# Designing a nanobody against GALT6

A loop methionine, held between the nanobody's framework and its CDR3 loop, distinguished this site on the Arabidopsis thaliana hydroxyproline O-galactosyltransferase GALT6. All structures and binding outcomes here were computed, not measured.

Target sequence: NIMELPCGLTLGSHITVVGKPRAAHSEKDPKISMLKEGDEAVKVSQFKLELQGLKAVEGEEPPRILHLNPRLKGDWSGKPVIEQNTCYRMQWGSAQRCEGWRSRDDEETVDGQVKCEKWARDDSITSKEEESSKAASWWLSRLIGRSKKVTVEWPFPFTVDKLFVLTLSAGLEGYHVSVDGKHVTSFPYRTGFTLEDATGLTINGDIDVHSVFAG

Starting nanobody: QLQLQESGPGLVKPSETLSLTCTVSGGSISSGGYYWGWIRQPPGKGLEWIGHIDYSGSTYYNPSLENRVTISVDTSKNQFSLKLSSVTAADTAVYYCARGRYDSWNDVLFDYRGQGTLVTVSS

A model of the two together, with the target as the first chain:
Amino acid sequence: NIMELPCGLTLGSHITVVGKPRAAHSEKDPKISMLKEGDEAVKVSQFKLELQGLKAVEGEEPPRILHLNPRLKGDWSGKPVIEQNTCYRMQWGSAQRCEGWRSRDDEETVDGQVKCEKWARDDSITSKEEESSKAASWWLSRLIGRSKKVTVEWPFPFTVDKLFVLTLSAGLEGYHVSVDGKHVTSFPYRTGFTLEDATGLTINGDIDVHSVFAG
Amino acid sequence: QLQLQESGPGLVKPSETLSLTCTVSGGSISSGGYYWGWIRQPPGKGLEWIGHIDYSGSTYYNPSLENRVTISVDTSKNQFSLKLSSVTAADTAVYYCARGRYDSWNDVLFDYRGQGTLVTVSS
Repeated sequence: NIMELPCGLTLGSHITVVGKPRAAHSEKDPKISMLKEGDEAVKVSQFKLELQGLKAVEGEEPPRILHLNPRLKGDWSGKPVIEQNTCYRMQWGSAQRCEGWRSRDDEETVDGQVKCEKWARDDSITSKEEESSKAASWWLSRLIGRSKKVTVEWPFPFTVDKLFVLTLSAGLEGYHVSVDGKHVTSFPYRTGFTLEDATGLTINGDIDVHSVFAG
Repeated sequence: QLQLQESGPGLVKPSETLSLTCTVSGGSISSGGYYWGWIRQPPGKGLEWIGHIDYSGSTYYNPSLENRVTISVDTSKNQFSLKLSSVTAADTAVYYCARGRYDSWNDVLFDYRGQGTLVTVSS
């Protein structure tokens, strides 16, 4: 699945992907699981959406300006995550991992958006984070008469066999990803790449792609 | 902080064996989940993967070089090495050692790389 971007992207551009994640399957050596000698195999469901750019040198692979990798099953953490990165000249940059909690308030935002939105995780993990942060929050919710917690947590944005609509948009400070109309991640531009450098889009993995369009 | 440092002769005569060592500090070469490899960049050309050795001890080599390449590990010194036999002027390049994990699709990609060392093949 490839879309060509002959003039690259510009500020305000967006790409829409309609797709459906596939069920988990066994892989021989699932690298995202970090299996050790003697560990049993795990099942994997994941896909990647990548913006490709201009080669540094003839004969090299195009850089992956944005590598967006939702992992529905199989990540080493045991939980669904979304990992994002850049790969240039055979070398990954620093990964941005969205693990189901909102990025901290003291982190830089991207066009006023958090880098990682919160979604539902294993209840035990969610409960611990919510308890530590809820002391004031629950008090305020009771004071103003609102029901506590269901409105704060969202499910992981991707569900096996369920169609999703993903929008990738180019903001002033970075890329913004929304799924089914809700912001999920934002990825700051990395040094050395401009929007005009994004010349193609690829989508691969455990996904059935139904449509891809710009606009 | 993980660091990788290449060492070895910068000049090698044609037909001889190029031998480089990578010393790893700030991490253990025995840690599971990683592989340790060599890449090079000949003058005016792009980066070329040479080969790597994974945590199980398996070696993987670029088919264009596989008859001439040996990569090995010395865990007691936290080092891994490259030997490239029967060199010619075409093997002149900057050589880098690197650590990586496969991406999910088994592309050979690295997350740390040494500063590089120039090896010139000249008579």

Numbering runs sequentially along each chain, not by an antibody scheme. That target methionine, Met90, lay against binder Ile39, Trp49, Leu109 and Phe110. Binder Trp105 rested on target Gln46, Phe47, Lys48 and Gly205. Below, mutated residues are always the binder's, and the residues they touch are the target's.

Trial 1. The mutations were tyrosine 102 to threonine, aspartate 103 to tyrosine and aspartate 107 to glutamate. Tyr102 had rested against Lys31, and both aspartates had formed salt bridges with Arg64. The predicted verdict: essentially no effect, so the starting design stayed. In a shifted pose, Thr102 grazed Lys31 through Met34, Tyr103 met Arg71 and Trp76, and Glu107 bridged Lys48 and Arg64. Contacts lost elsewhere may have offset these gains.

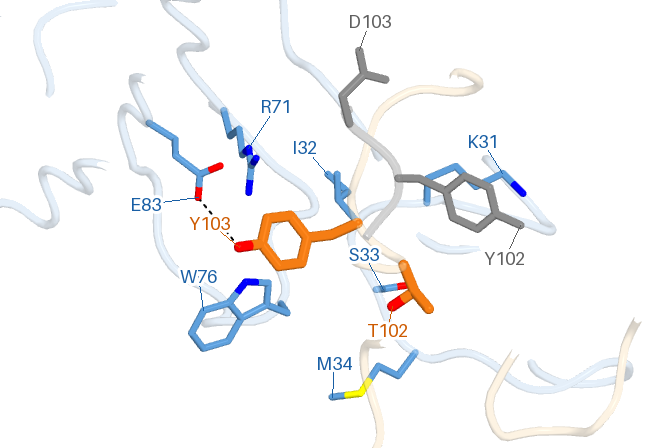
Tyrosine 102 to threonine and aspartate 103 to tyrosine, with old side chains gray, new ones orange, and target residues, including Lys31, Arg71 and Trp76, blue. Here and below, any dashes link polar atoms that lie close in one sampled model; the text follows the consensus of the predictions, so the two can differ.

Trial 2. Aspartate 103 to glutamine and aspartate 107 to glutamate replaced both partners of Arg64. The takeaway was that predicted binding held steady, and neither was kept. Gln103 made backbone hydrogen bonds with Lys31 and Arg71, while Glu107 paired with Lys48 and Arg64. One acidic side chain seemed sufficient for this basic patch.

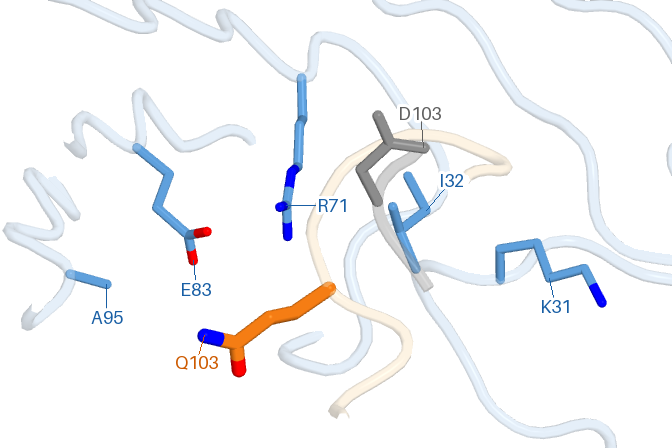
Aspartate 103 to glutamine, with target Lys31, Ile32 and Arg71.

Trial 3. Asparagine 106 to glutamine came with leucine 109 to tyrosine. Asn106 had brushed Lys31, and Leu109 had nestled against Cys87, Met90 and Trp92. This pair greatly worsened predicted binding and was dropped. No reliable pose emerged. A larger, more polar tyrosine might fit that hydrophobic patch poorly, but neither mutation was tested alone.

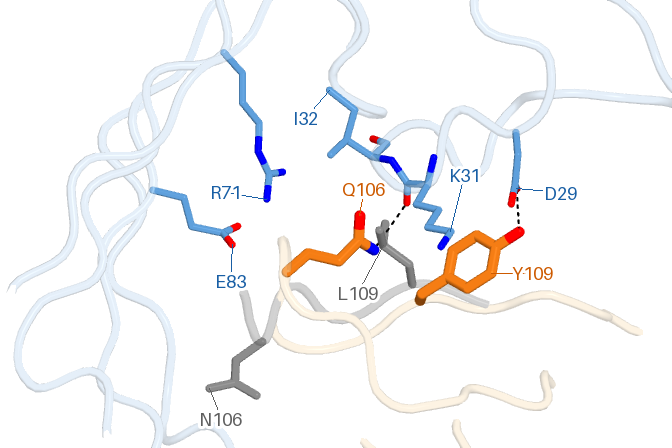
Asparagine 106 to glutamine and leucine 109 to tyrosine, with target Asp29, Lys31 and Arg71.

Trial 4. Serine 104 to glutamate and aspartate 107 to glutamate altered residues that had bonded to Gln46 and Arg64, respectively. Were the binder to take on both, the expected result would be a large loss of binding, so they were set aside. The pose was too uncertain to interpret. Because Glu107 had been tolerated twice, the charge at 104 was the likelier problem.

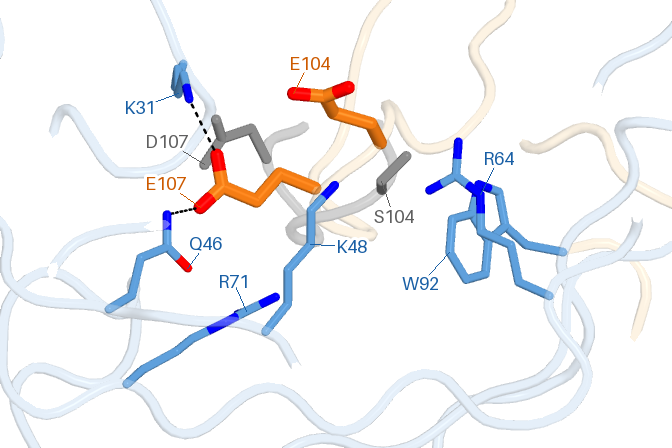
Serine 104 to glutamate and aspartate 107 to glutamate, with target Gln46, Lys48 and Arg64.

Trial 5. Aspartate 107 to glutamate was paired with valine 108 to lysine. Asp107 had bridged to Arg64, while Val108 had only skimmed Met90. Predicted affinity increased, making this the best design so far. The contacts did not explain why: Glu107 had no stable partner, Lys108 still only skimmed Met90, and binder Asp103 lost its salt bridge.

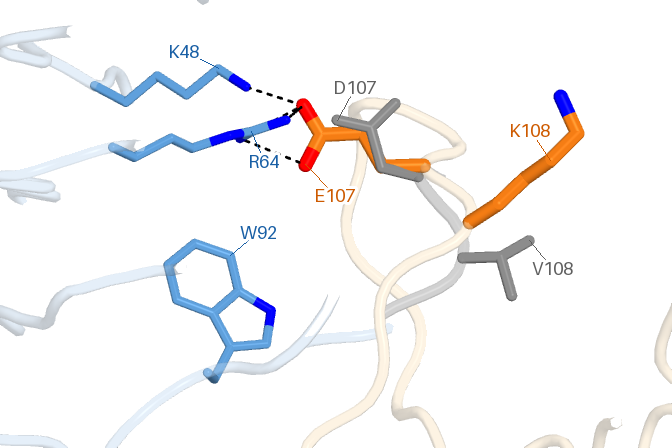
Aspartate 107 to glutamate and valine 108 to lysine, with target Lys48, Arg64 and Trp92.

Trial 6. The mutations were arginine 101 to tryptophan and lysine 108 to valine. Arg101 had formed a salt bridge with Glu83, and Lys108 had grazed Met90. The computed effect on binding, judged against the best design so far, was probably a reduction, and both were dropped. Trp101 leaned on Met34, perhaps a poor exchange for a charge pair.

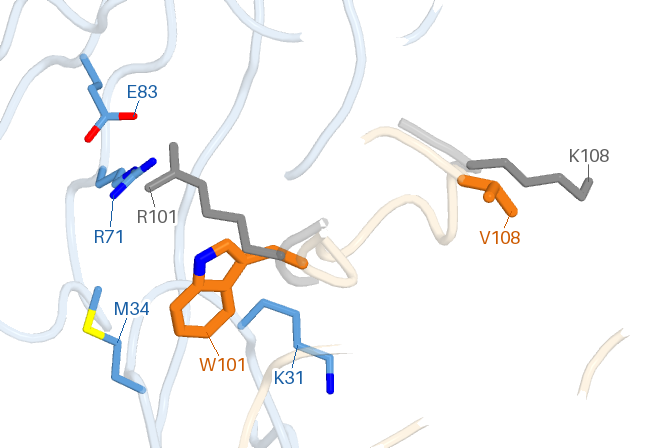
Arginine 101 to tryptophan and lysine 108 to valine, with target Met34 and Glu83.

Trial 7. Arginine 101 to tyrosine and lysine 108 to valine replaced the same neighbors of Glu83 and Met90. The prediction for this pair: strongly unfavorable, so neither stayed. The pose moved, Tyr101 hydrogen-bonded to Lys31, and binder Val108 and Ile39 lost touch with Met90. Neither aromatic tried at 101 could supply arginine's charge, which may explain both results, although 108 changed too.

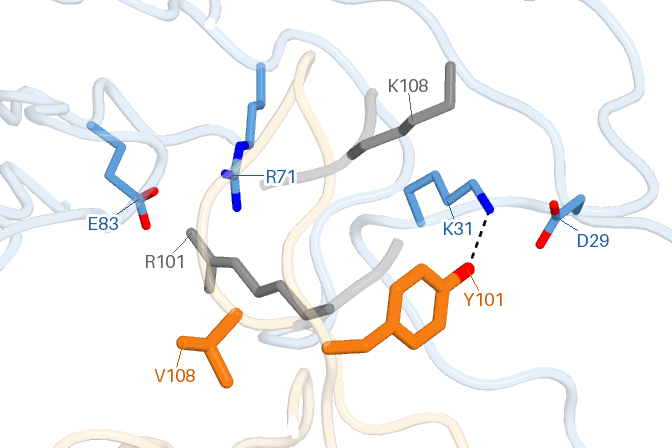
Arginine 101 to tyrosine and lysine 108 to valine, with target Lys31 and Glu83.

Trial 8. Serine 58 to tyrosine, in CDR2, accompanied lysine 108 to valine. Ser58 had lacked a regular partner, and Lys108 had brushed Met90. The upshot was that modelled binding deteriorated sharply, and the pair was discarded. Without a dependable pose, contacts offered no explanation.

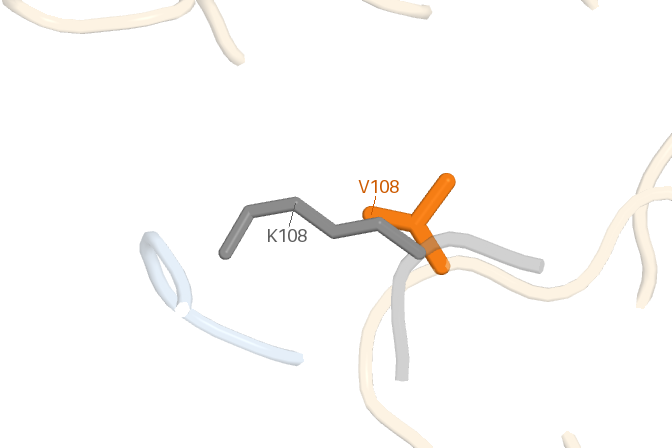
Lysine 108 to valine, with no target residue close enough to draw.

Trial 9. Aspartate 103 to histidine and lysine 108 to valine changed residues that had lightly touched Lys31 and Met90, respectively. This combination tended to leave predicted binding alone and was not kept. His103 settled against Trp92, and Val108 grazed Met90. Valine's acceptability here suggested that its companion mutations mattered more in the preceding three trials.

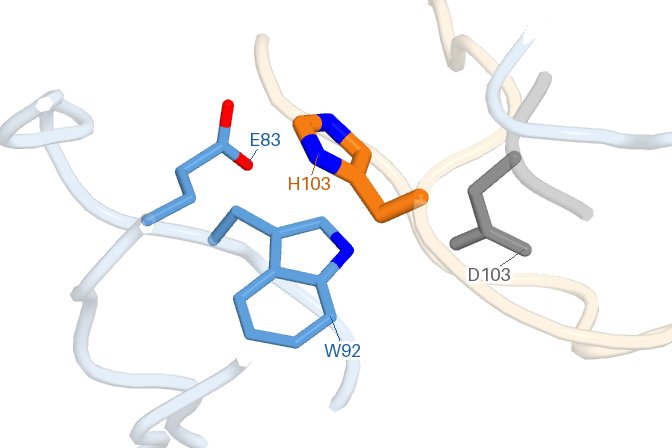
Aspartate 103 to histidine, with target Glu83 and Trp92.

Trial 10. The mutations were glycine 33 to histidine, serine 104 to leucine and tyrosine 112 to histidine. None of the old residues had held a steady contact in the best design so far. Taking on all three brought a predicted improvement in binding, and they were carried forward. His33 met Met34, while His112 found no consistent partner. Leu104 lay among Ile32, Val44, Gln46, Arg71 and Gly74, with a backbone hydrogen bond to Gln46. Filling that partly nonpolar space plausibly helped, though leucine's contribution was not isolated.

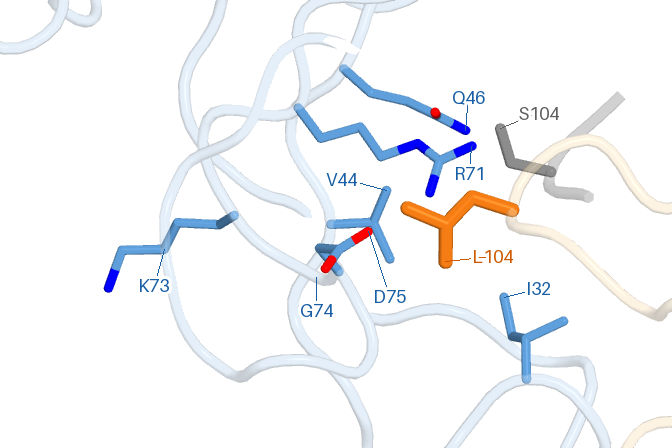
Serine 104 to leucine, with target Ile32, Val44, Gln46, Arg71 and Gly74.

Trial 11. Histidine 33 to serine, tyrosine 102 to methionine and asparagine 106 to serine changed residues that had contacted Met34, Lys31 and Asp29, respectively. Predicted affinity decreased, and the set was dropped. Ser33 only brushed Met34, Met102 lay against Pro30, Lys31 and Met34, and Ser106 hydrogen-bonded to Arg64. The pose shifted and binder Leu104 parted from Val44 and Gln46, possibly outweighing the new contacts.

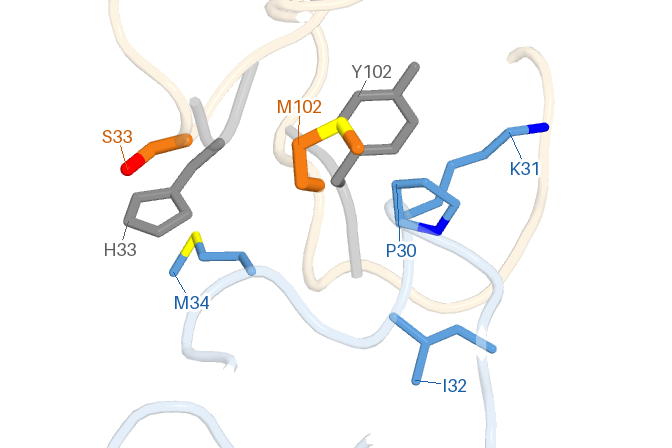
Tyrosine 102 to methionine and histidine 33 to serine, with target Pro30, Lys31, Ile32 and Met34.

Trial 12. This combined glycine 32 to arginine, histidine 33 to serine, asparagine 106 to glutamine and lysine 108 to valine. Gly32 had lacked a stable partner, His33 had rested on Met34, Asn106 had hydrogen-bonded to Asp29, and Lys108 had skimmed Met90. The predicted effect on binding was a slight improvement, and all four were kept. Arg32 grazed Met34, binder Ser33 made no lasting contact, and Val108 skimmed Met90. Gln106 lay against Asp29 and Ile32, so its extra reach may have contributed.

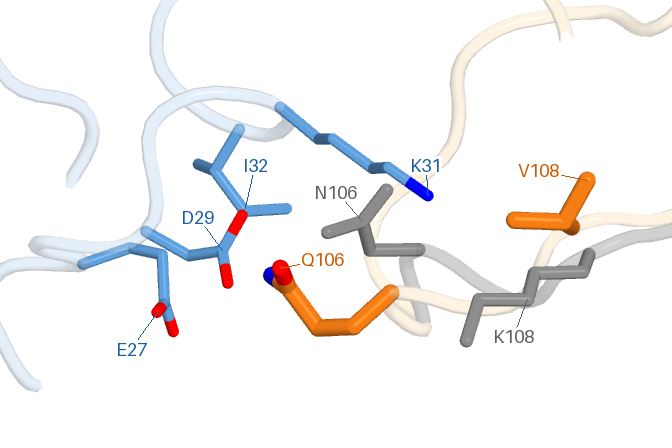
Asparagine 106 to glutamine and lysine 108 to valine, with target Asp29, Lys31 and Ile32.

Trial 13. Tyrosine 55 to histidine changed a ring that had leaned on Met34. The computed verdict: no appreciable effect, so tyrosine stayed. His55 kept that contact while others rearranged, suggesting that either ring could cover the methionine.

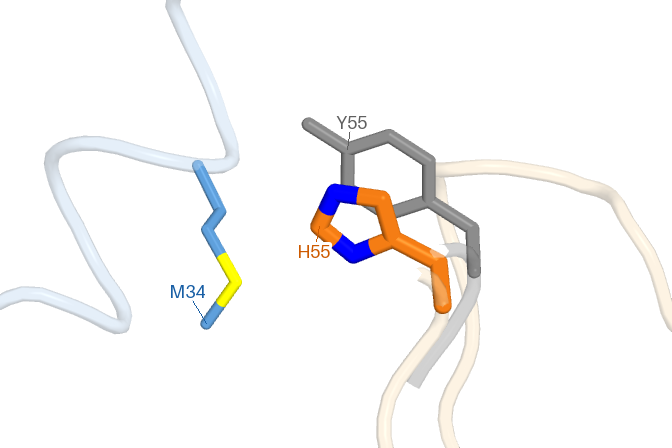
Tyrosine 55 to histidine, with target Met34.

Trial 14. Arginine 32 to glutamate reversed the charge of a residue that had grazed Met34. The takeaway was that predicted binding held steady, and arginine stayed. Glu32 only brushed target Ser33, so this position was probably too peripheral for charge to matter much.

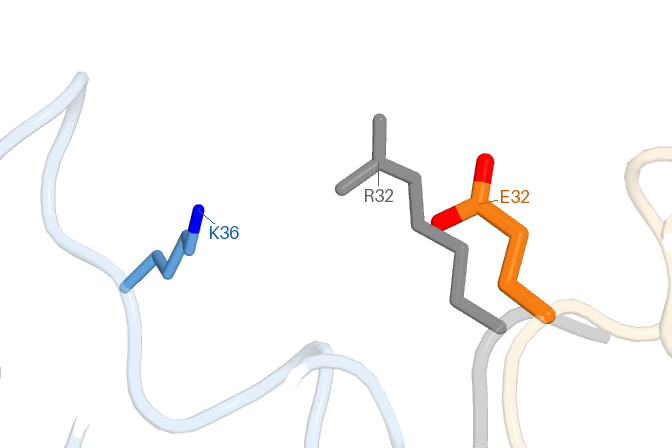
Arginine 32 to glutamate, with target Lys36.

The best design overall came from trial 12: QLQLQESGPGLVKPSETLSLTCTVSGGSISSRSYYWGWIRQPPGKGLEWIGHIDYSGSTYYNPSLENRVTISVDTSKNQFSLKLSSVTAADTAVYYCARGRYDLWQEVLFDHRGQGTLVTVSS

It carried Arg32, Ser33, Leu104, Gln106, Glu107 and His112, with valine restored at 108. Its interface was modelled confidently, and its predicted binding was far better than the starting design's.

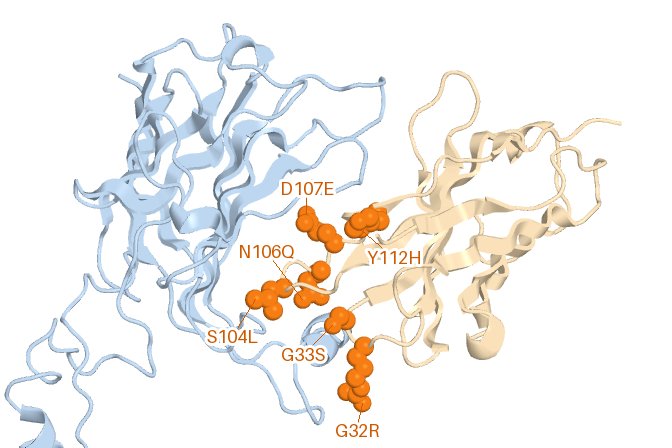
The final complex, with the target pale blue, the binder pale orange, and side chains that differ from the start as orange spheres.

The predictions favored a binder that surrounded target Met90 with hydrophobic side chains: Ile39, Trp49, Leu109 and Phe110, the last also bonding backbone to backbone with Met90 and Trp92. In the best design, binder Trp105 covered the strand from Gln46 to Lys48, nonpolar Leu104 sat against Leu35 and Val44, and acidic Glu107 paired with Lys48 and Arg64. Binder rings at 55 and 102 covered Met34, and Gln106 reached Asp29 and Ile32. Binder positions 32, 103 and 108 tolerated varied chemistry.

The predictions disfavored designs with glutamate at 104, tyrosine at 58 or 109, or an aromatic in place of Arg101, as well as one that pulled Leu104 away from Val44 and Gln46. Each of these cautions was inferred from mutations made in combination.